User: Which surface of the target, a Cupin 2 conserved barrel domain-containing protein from unclassified Chloroflexota, does this nanobody cover?

Target: MPGLMKKNLDAPDETMSYPDGSRAQMLALGESFVARSTLLPGWSWDTQVRRYGGGPSCPMTHREYVVSGRIRYVFDDGSEAEAQPGDHLLIPPGHRGAVIGGEPCVLLDW

Starting nanobody: QVQLVESGGGLVQVGGSLRLSCVVSGSIFSFYKIGWYRQAPGKRREMVADIDRYDKITYAGSVKGRFTISRDNAKKTSYLQMNNVKPEDTGVYYCRLDTDFKYWGQGTQVTVSS

Reply: It covers the face of several strands, including target M16, Y18, M26, F33 and D109, along with the loop around P59 and helical residues W45, V49 and Y52. Numbering runs sequentially along each chain, without an antibody scheme. All structures and binding outcomes here are computed predictions, not measurements.

User: After F31Y/Y54F/D100N, how well does the nanobody bind?

Reply: Probably far less well, and no reliable pose emerges. Binder F31 in CDR1 lay against target M26, F33 and A35, Y54 in CDR2 hydrogen-bonded to the backbone of target R63 and W110, and D100 in CDR3 bonded to target Y18. Adding a hydroxyl to a greasy contact, removing one from Y54 or neutralizing D100 could each matter. The starting sequence remains the working design.

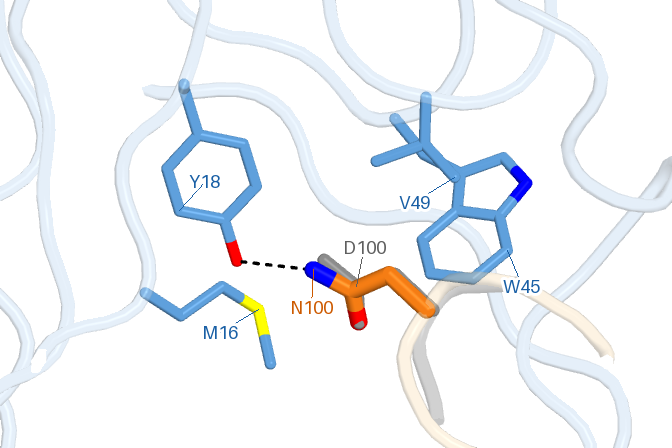
D100N beside target M16, Y18, W45 and V49, with the old side chain gray, the new one orange and target residues blue. Dashes in these pictures mark polar contacts in a single prediction; the text follows the consensus of the predictions, so the two can differ.

User: Is predicted binding lower or higher after S27A/S30R/Y32N in CDR1?

Reply: Lower, so this variant is dropped. Binder R30 reaches the backbone of target E31, but N32 only grazes target M60, where tyrosine packed, and A27 loses a faint contact with target E14. Binder I28 also loses its backbone bond to E14. The loop may be seated less well, though no single mutation can be blamed.

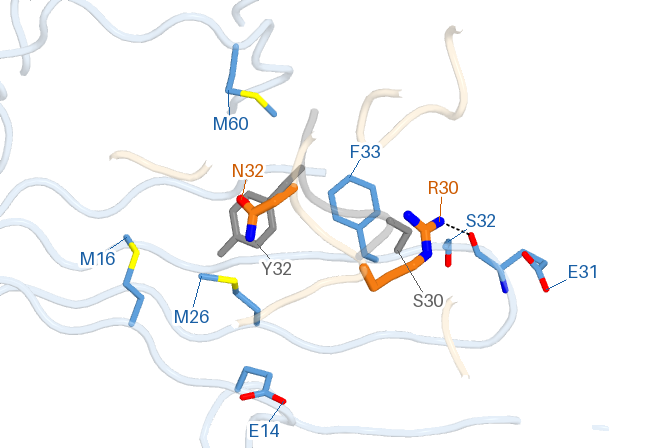
S30R and Y32N near target E31, F33 and M60.

User: True or false: with S30L, the nanobody no longer binds as well as the working design.

Reply: False; it is predicted to bind about as well. Serine skimmed target F33, and leucine merely skims F33 and A28. Nearby CDR1 residues gain some contacts and lose others, and the mutation is not kept.

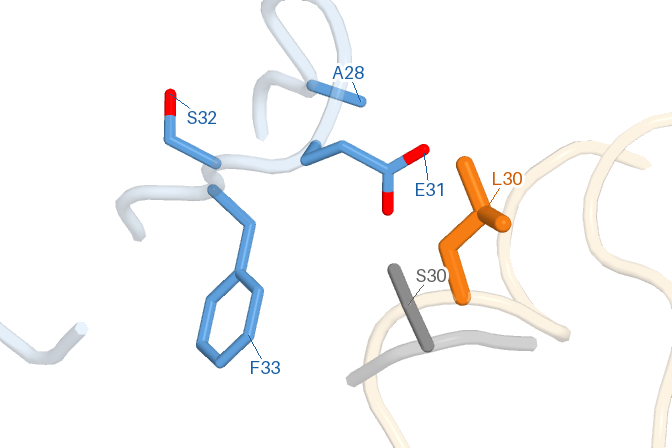
S30L beside target A28 and F33.

User: How would F31L/R53L/D100I change the interaction?

Reply: It would probably weaken it greatly, leaving no dependable pose. Binder R53 in CDR2 formed a salt bridge with target D109 and hydrogen bonds to H62 and the T61 backbone. Leucine cannot supply that side-chain chemistry, nor can I100 bond to target Y18, while L31 shrinks a hydrophobic contact. The polar losses are plausible causes, but remain untested separately. The variant is discarded.

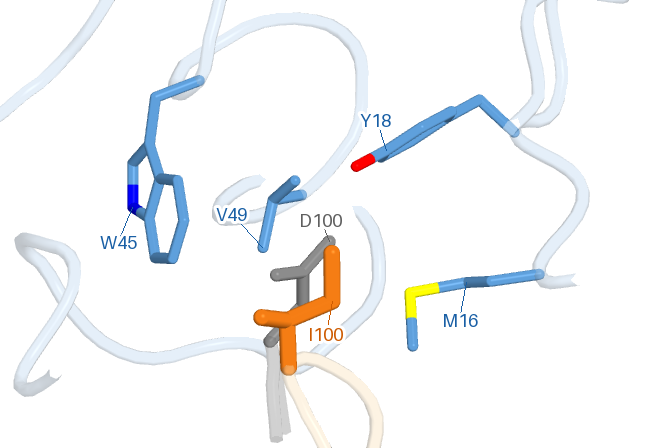
D100I among target M16, Y18, W45 and V49.

User: Explain what Y54Q does to binding.

Reply: It is predicted to impair binding and is dropped. The tyrosine rested against target F33, T61, R63 and W110 while bonding to the backbone of the last two. Glutamine holds no lasting contact, and the pose shifts. This suggests that the rigid ring and its hydroxyl help anchor CDR2.

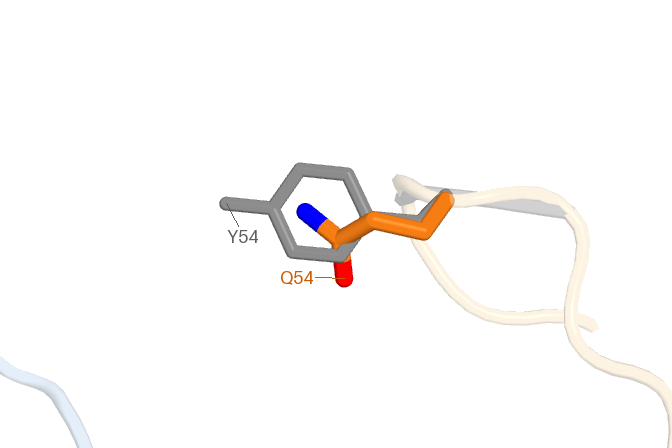
Y54Q, with the old binder laid onto the new pose and no target residue close enough to draw.

User: Classify the effect of I28T on affinity: enhancing, neutral or detrimental?

Reply: Neutral, by prediction. Threonine keeps the backbone bond to target E14 and adds another hydrogen bond to it, but gives up packing on target M26 and L27. The polar gain may offset the hydrophobic loss. The working design keeps I28.

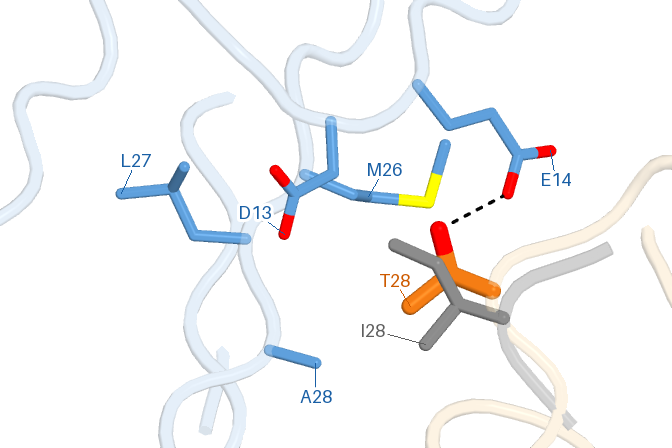
I28T near target E14, M26 and L27.

User: How well does the nanobody bind after S30V?

Reply: Probably better than before. Valine settles against target F33, which serine and leucine only brushed, although binder K33 loses its bond to the target P59 backbone. A compact, branched hydrophobic side chain seems to fit here better than a longer one. S30V enters the working design.

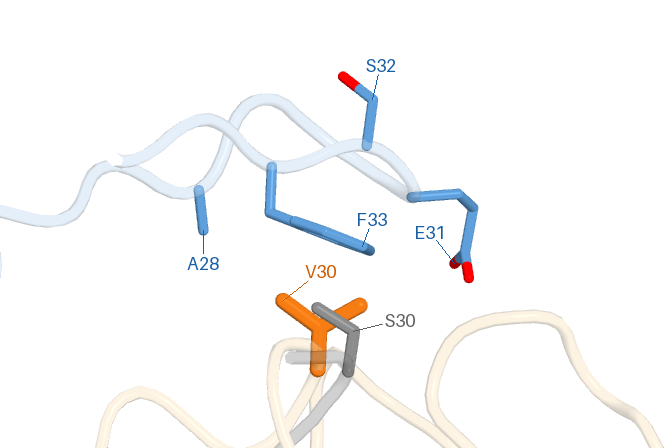
S30V beside target F33, with A28, E31 and S32 nearby.

User: Does R53E make predicted binding lower or higher?

Reply: Lower. Glutamate still touches target F33 and bonds to the T61 backbone, but the D109 salt bridge and H62 hydrogen bond disappear. Placing a negative charge near target D109 is a likely cause, so R53 stays.

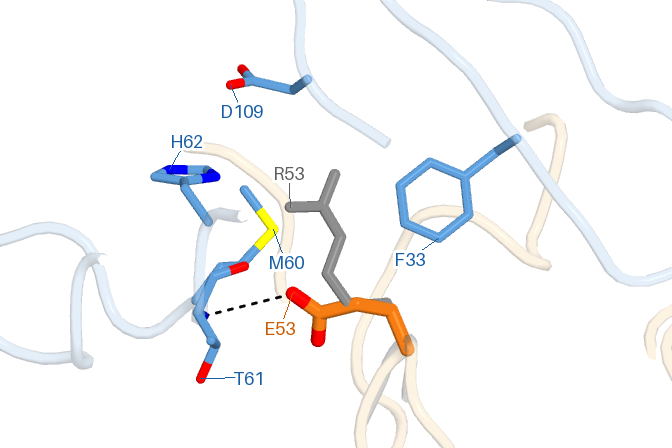
R53E near target F33, T61, H62 and D109.

User: True or false: T99Y leaves the nanobody binding less well.

Reply: False; it is predicted to bind better. This CDR3 threonine hardly reached target M16, whereas tyrosine lies against M16, M26 and H62 and hydrogen-bonds to D109. Contacts also shift elsewhere, with binder Y32 meeting target E14, so the gain need not come from the ring itself. T99Y joins S30V in the working design.

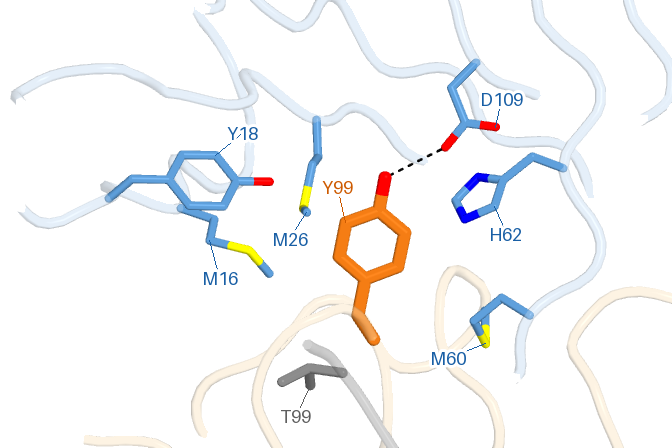
T99Y among target M16, M26, H62 and D109.

User: What would K33S/R53E/Y99Q do to the interaction?

Reply: It would likely weaken it severely, and no credible pose is found. Binder K33 held target P59 and M60, while R53 and Y99 both engaged target D109. R53E was unfavorable alone, and altering these other contacts may compound that. None of these mutations is kept.

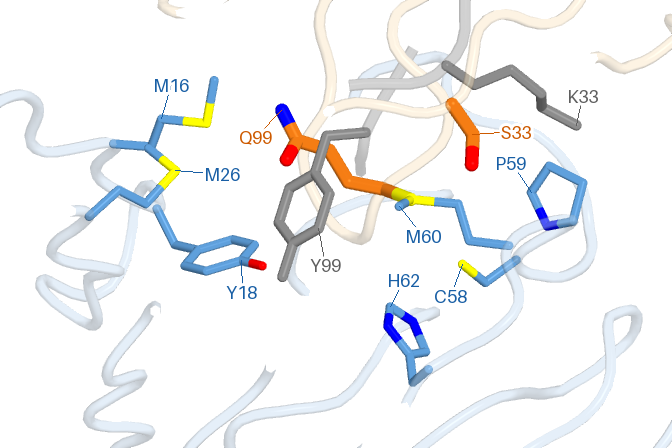
Y99Q and K33S near target M16, M26, P59, M60 and H62.

User: Explain what K102E in CDR3 does to binding.

Reply: It leaves predicted binding essentially unchanged. Lysine bonded to the backbone of target G54, and glutamate makes no stable contact. Binder D98 gains packing on target P59 as F101 loses M16 and Y18. The lysine's bond appears dispensable, but the working design stays as it is.

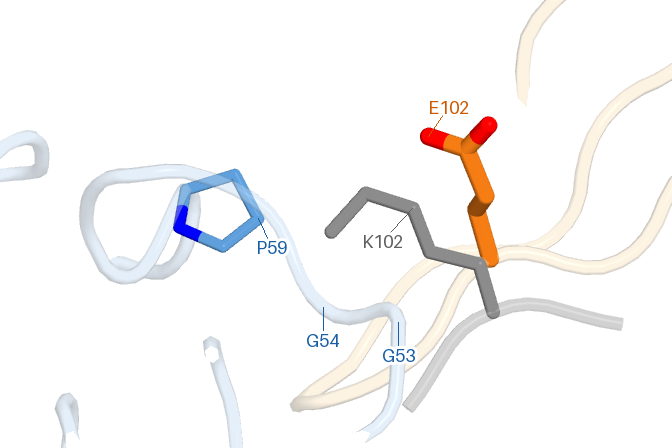
K102E near target G53, G54 and P59.

User: Is F101Y enhancing, neutral or detrimental?

Reply: Neutral in the predictions. Both rings sit against target M16, Y18, V49 and Y52. The added hydroxyl bonds to the target Q48 backbone without evident benefit, perhaps because it must give up bonds to water to do so. Binder F101 stays.

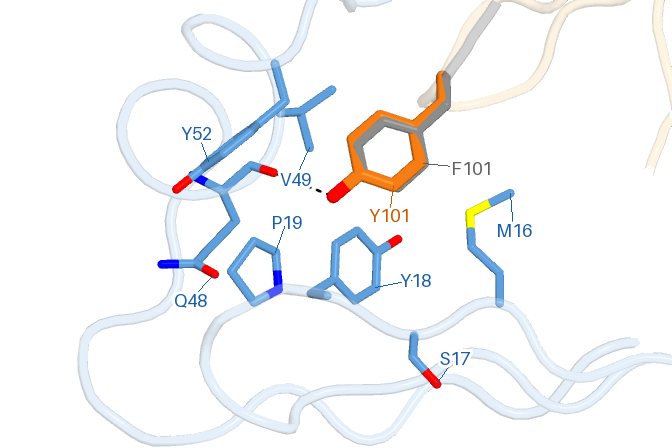
F101Y among target M16, Y18, Q48, V49 and Y52.

User: After D52S, how well does the nanobody bind?

Reply: Probably about as well as before. Neither side chain at this CDR2 position holds a persistent target contact, which may be why the lost charge matters little. The mutation is not adopted.

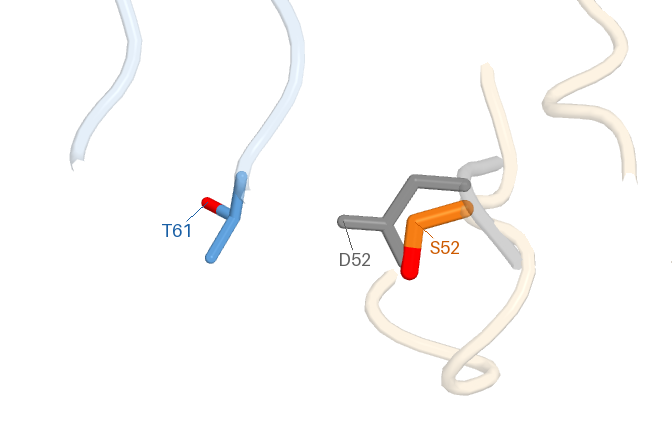
D52S near target T61.

User: Is predicted binding lower or higher after Y99S?

Reply: Neither; it is essentially the same. Serine only grazes target M16, P59 and M60, giving up the ring's packing and its bond to D109, while binder V30 moves from target F33 toward A28 and S32. The contacts do not explain why serine matches tyrosine when threonine did not. Y99 stays, but its ring is evidently not essential.

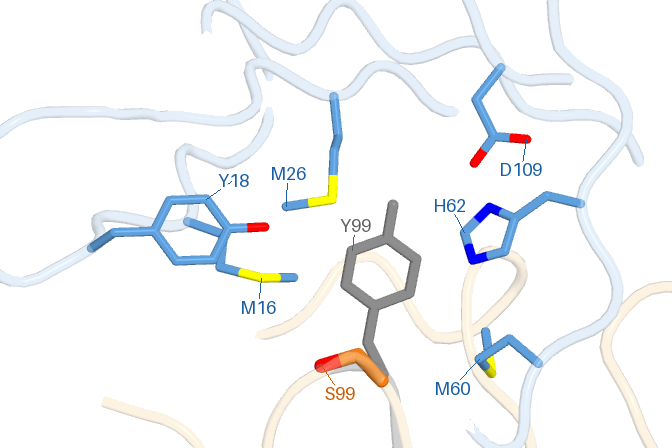
Y99S near target M16, M26, M60, H62 and D109.

User: True or false: with F31L/D100S/K102E, the nanobody no longer binds as well.

Reply: False; it is predicted to bind better, and all three mutations enter the working design. Binder L31 keeps target M26 and F33 but lets go of A35. S100 keeps the Y18 hydrogen bond and packing on target M16, Y18 and W45, losing V49, and E102 gives up the G54 bond. Serine may suit this nonpolar pocket because it can bond without burying a charge. K102E was neutral alone, which points toward the other mutations or their combination without singling one out.

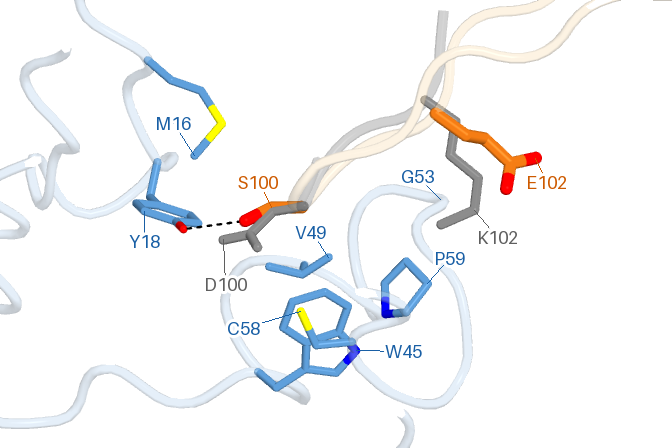
D100S and K102E near target M16, Y18, W45, V49 and G53.

User: How would I34V change the interaction?

Reply: It likely wouldn't change it. Neither isoleucine nor valine at this CDR1 position maintains contact with the target, and trimming a methyl group seems harmless. The working design keeps I34.

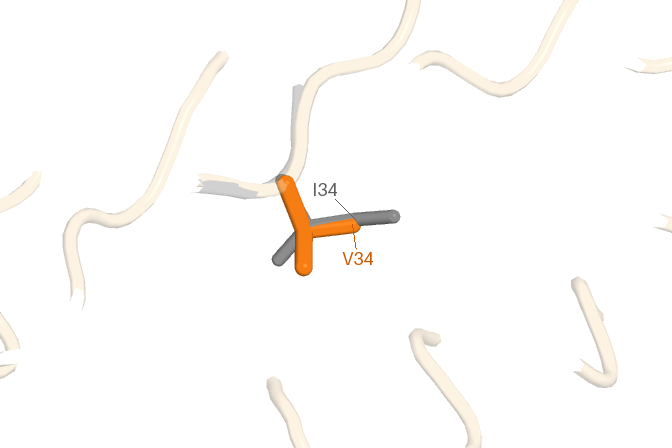
I34V, with no target residue close enough to draw.

User: What does I28G/D52G/D98S do to binding?

Reply: It is predicted to impair binding greatly. Binder G28 keeps the backbone bond to target E14 but loses all of isoleucine's packing, from D13 to M26, L27 and A28. S98 only brushes target P59, where aspartate packed, and G52 barely meets M60. Binder Y32 loses E14, and a new salt bridge from binder K76 to E14 does not rescue the variant. Lost packing and loops loosened by glycine are possible causes, and it is discarded.

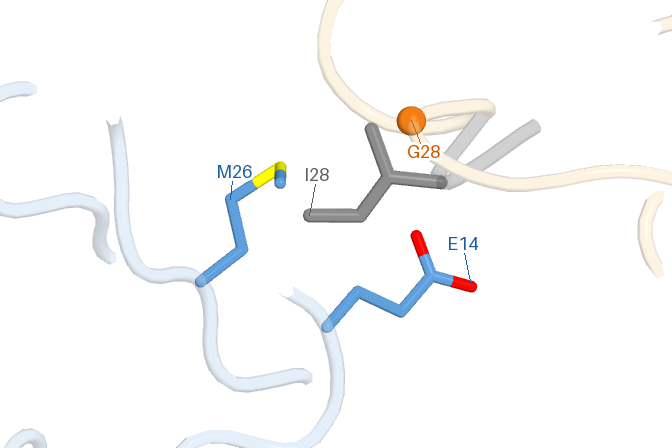
I28G near target E14 and M26, with the old binder laid onto the new pose.

User: How would you classify D55N: enhancing, neutral or detrimental?

Reply: Neutral, as modelled. This CDR2 position has no regular contact with the target as either acid or amide, so its charge appears unimportant. The mutation is not kept.

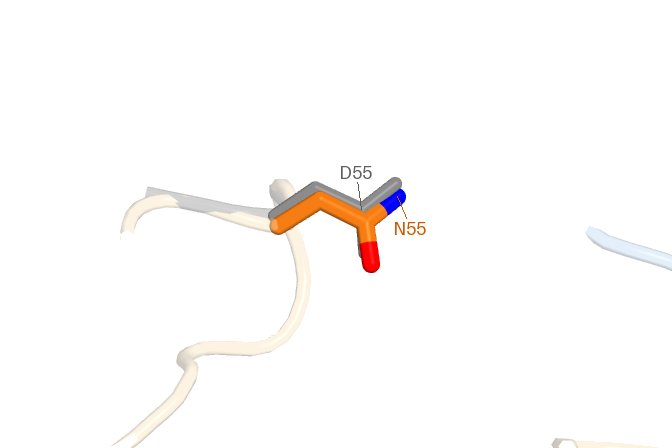
D55N, with no target residue near enough to draw.

User: Which design is best overall?

Reply: The one carrying S30V/F31L/T99Y/D100S/K102E. It is predicted to bind far better than the start, with a confidently modelled interface.

Final nanobody: QVQLVESGGGLVQVGGSLRLSCVVSGSIFVLYKIGWYRQAPGKRREMVADIDRYDKITYAGSVKGRFTISRDNAKKTSYLQMNNVKPEDTGVYYCRLDYSFEYWGQGTQVTVSS

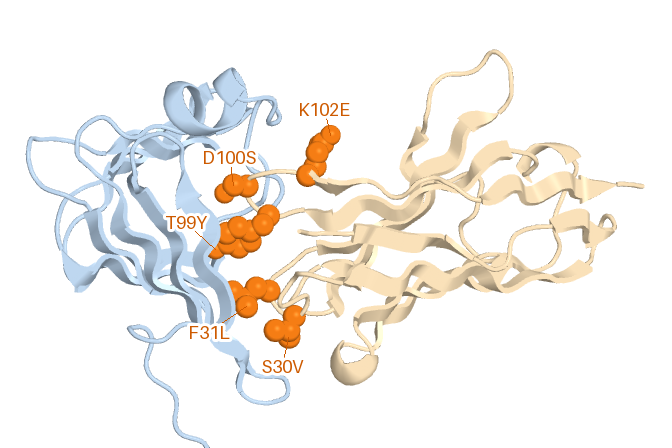
The final complex, with the target pale blue, the binder pale orange and side chains that differ from the start as orange spheres.

User: What does this target want from a binder?

Reply: The predictions favor two anchors in CDR2: a positive R53 paired with target D109, and Y54 lying against target F33 and W110 while bonding to the target backbone.

In CDR1, they favor compact valine at binder position 30 and a hydrophobic residue such as leucine at 31, covering target F33 and M26. Position 28 accepts isoleucine or threonine beside target E14. The best design also retains Y32 against target E14 and K33 against the P59 loop, though neither was changed alone.

In CDR3, they favor a small hydrogen-bonding residue at 100 facing target Y18, on evidence from a combined variant, and an aromatic ring at 101 against target V49 and Y52. Position 99 does better with tyrosine or serine than with threonine. Binder positions 34, 52, 55 and 102 tolerate the single mutations tried.

The predictions argue against an acid at 53 or glutamine at 54 and, less directly, against removing several polar contacts at once or putting glycines into both CDR1 and CDR2. An extra hydrogen bond alone is no assurance of better predicted binding.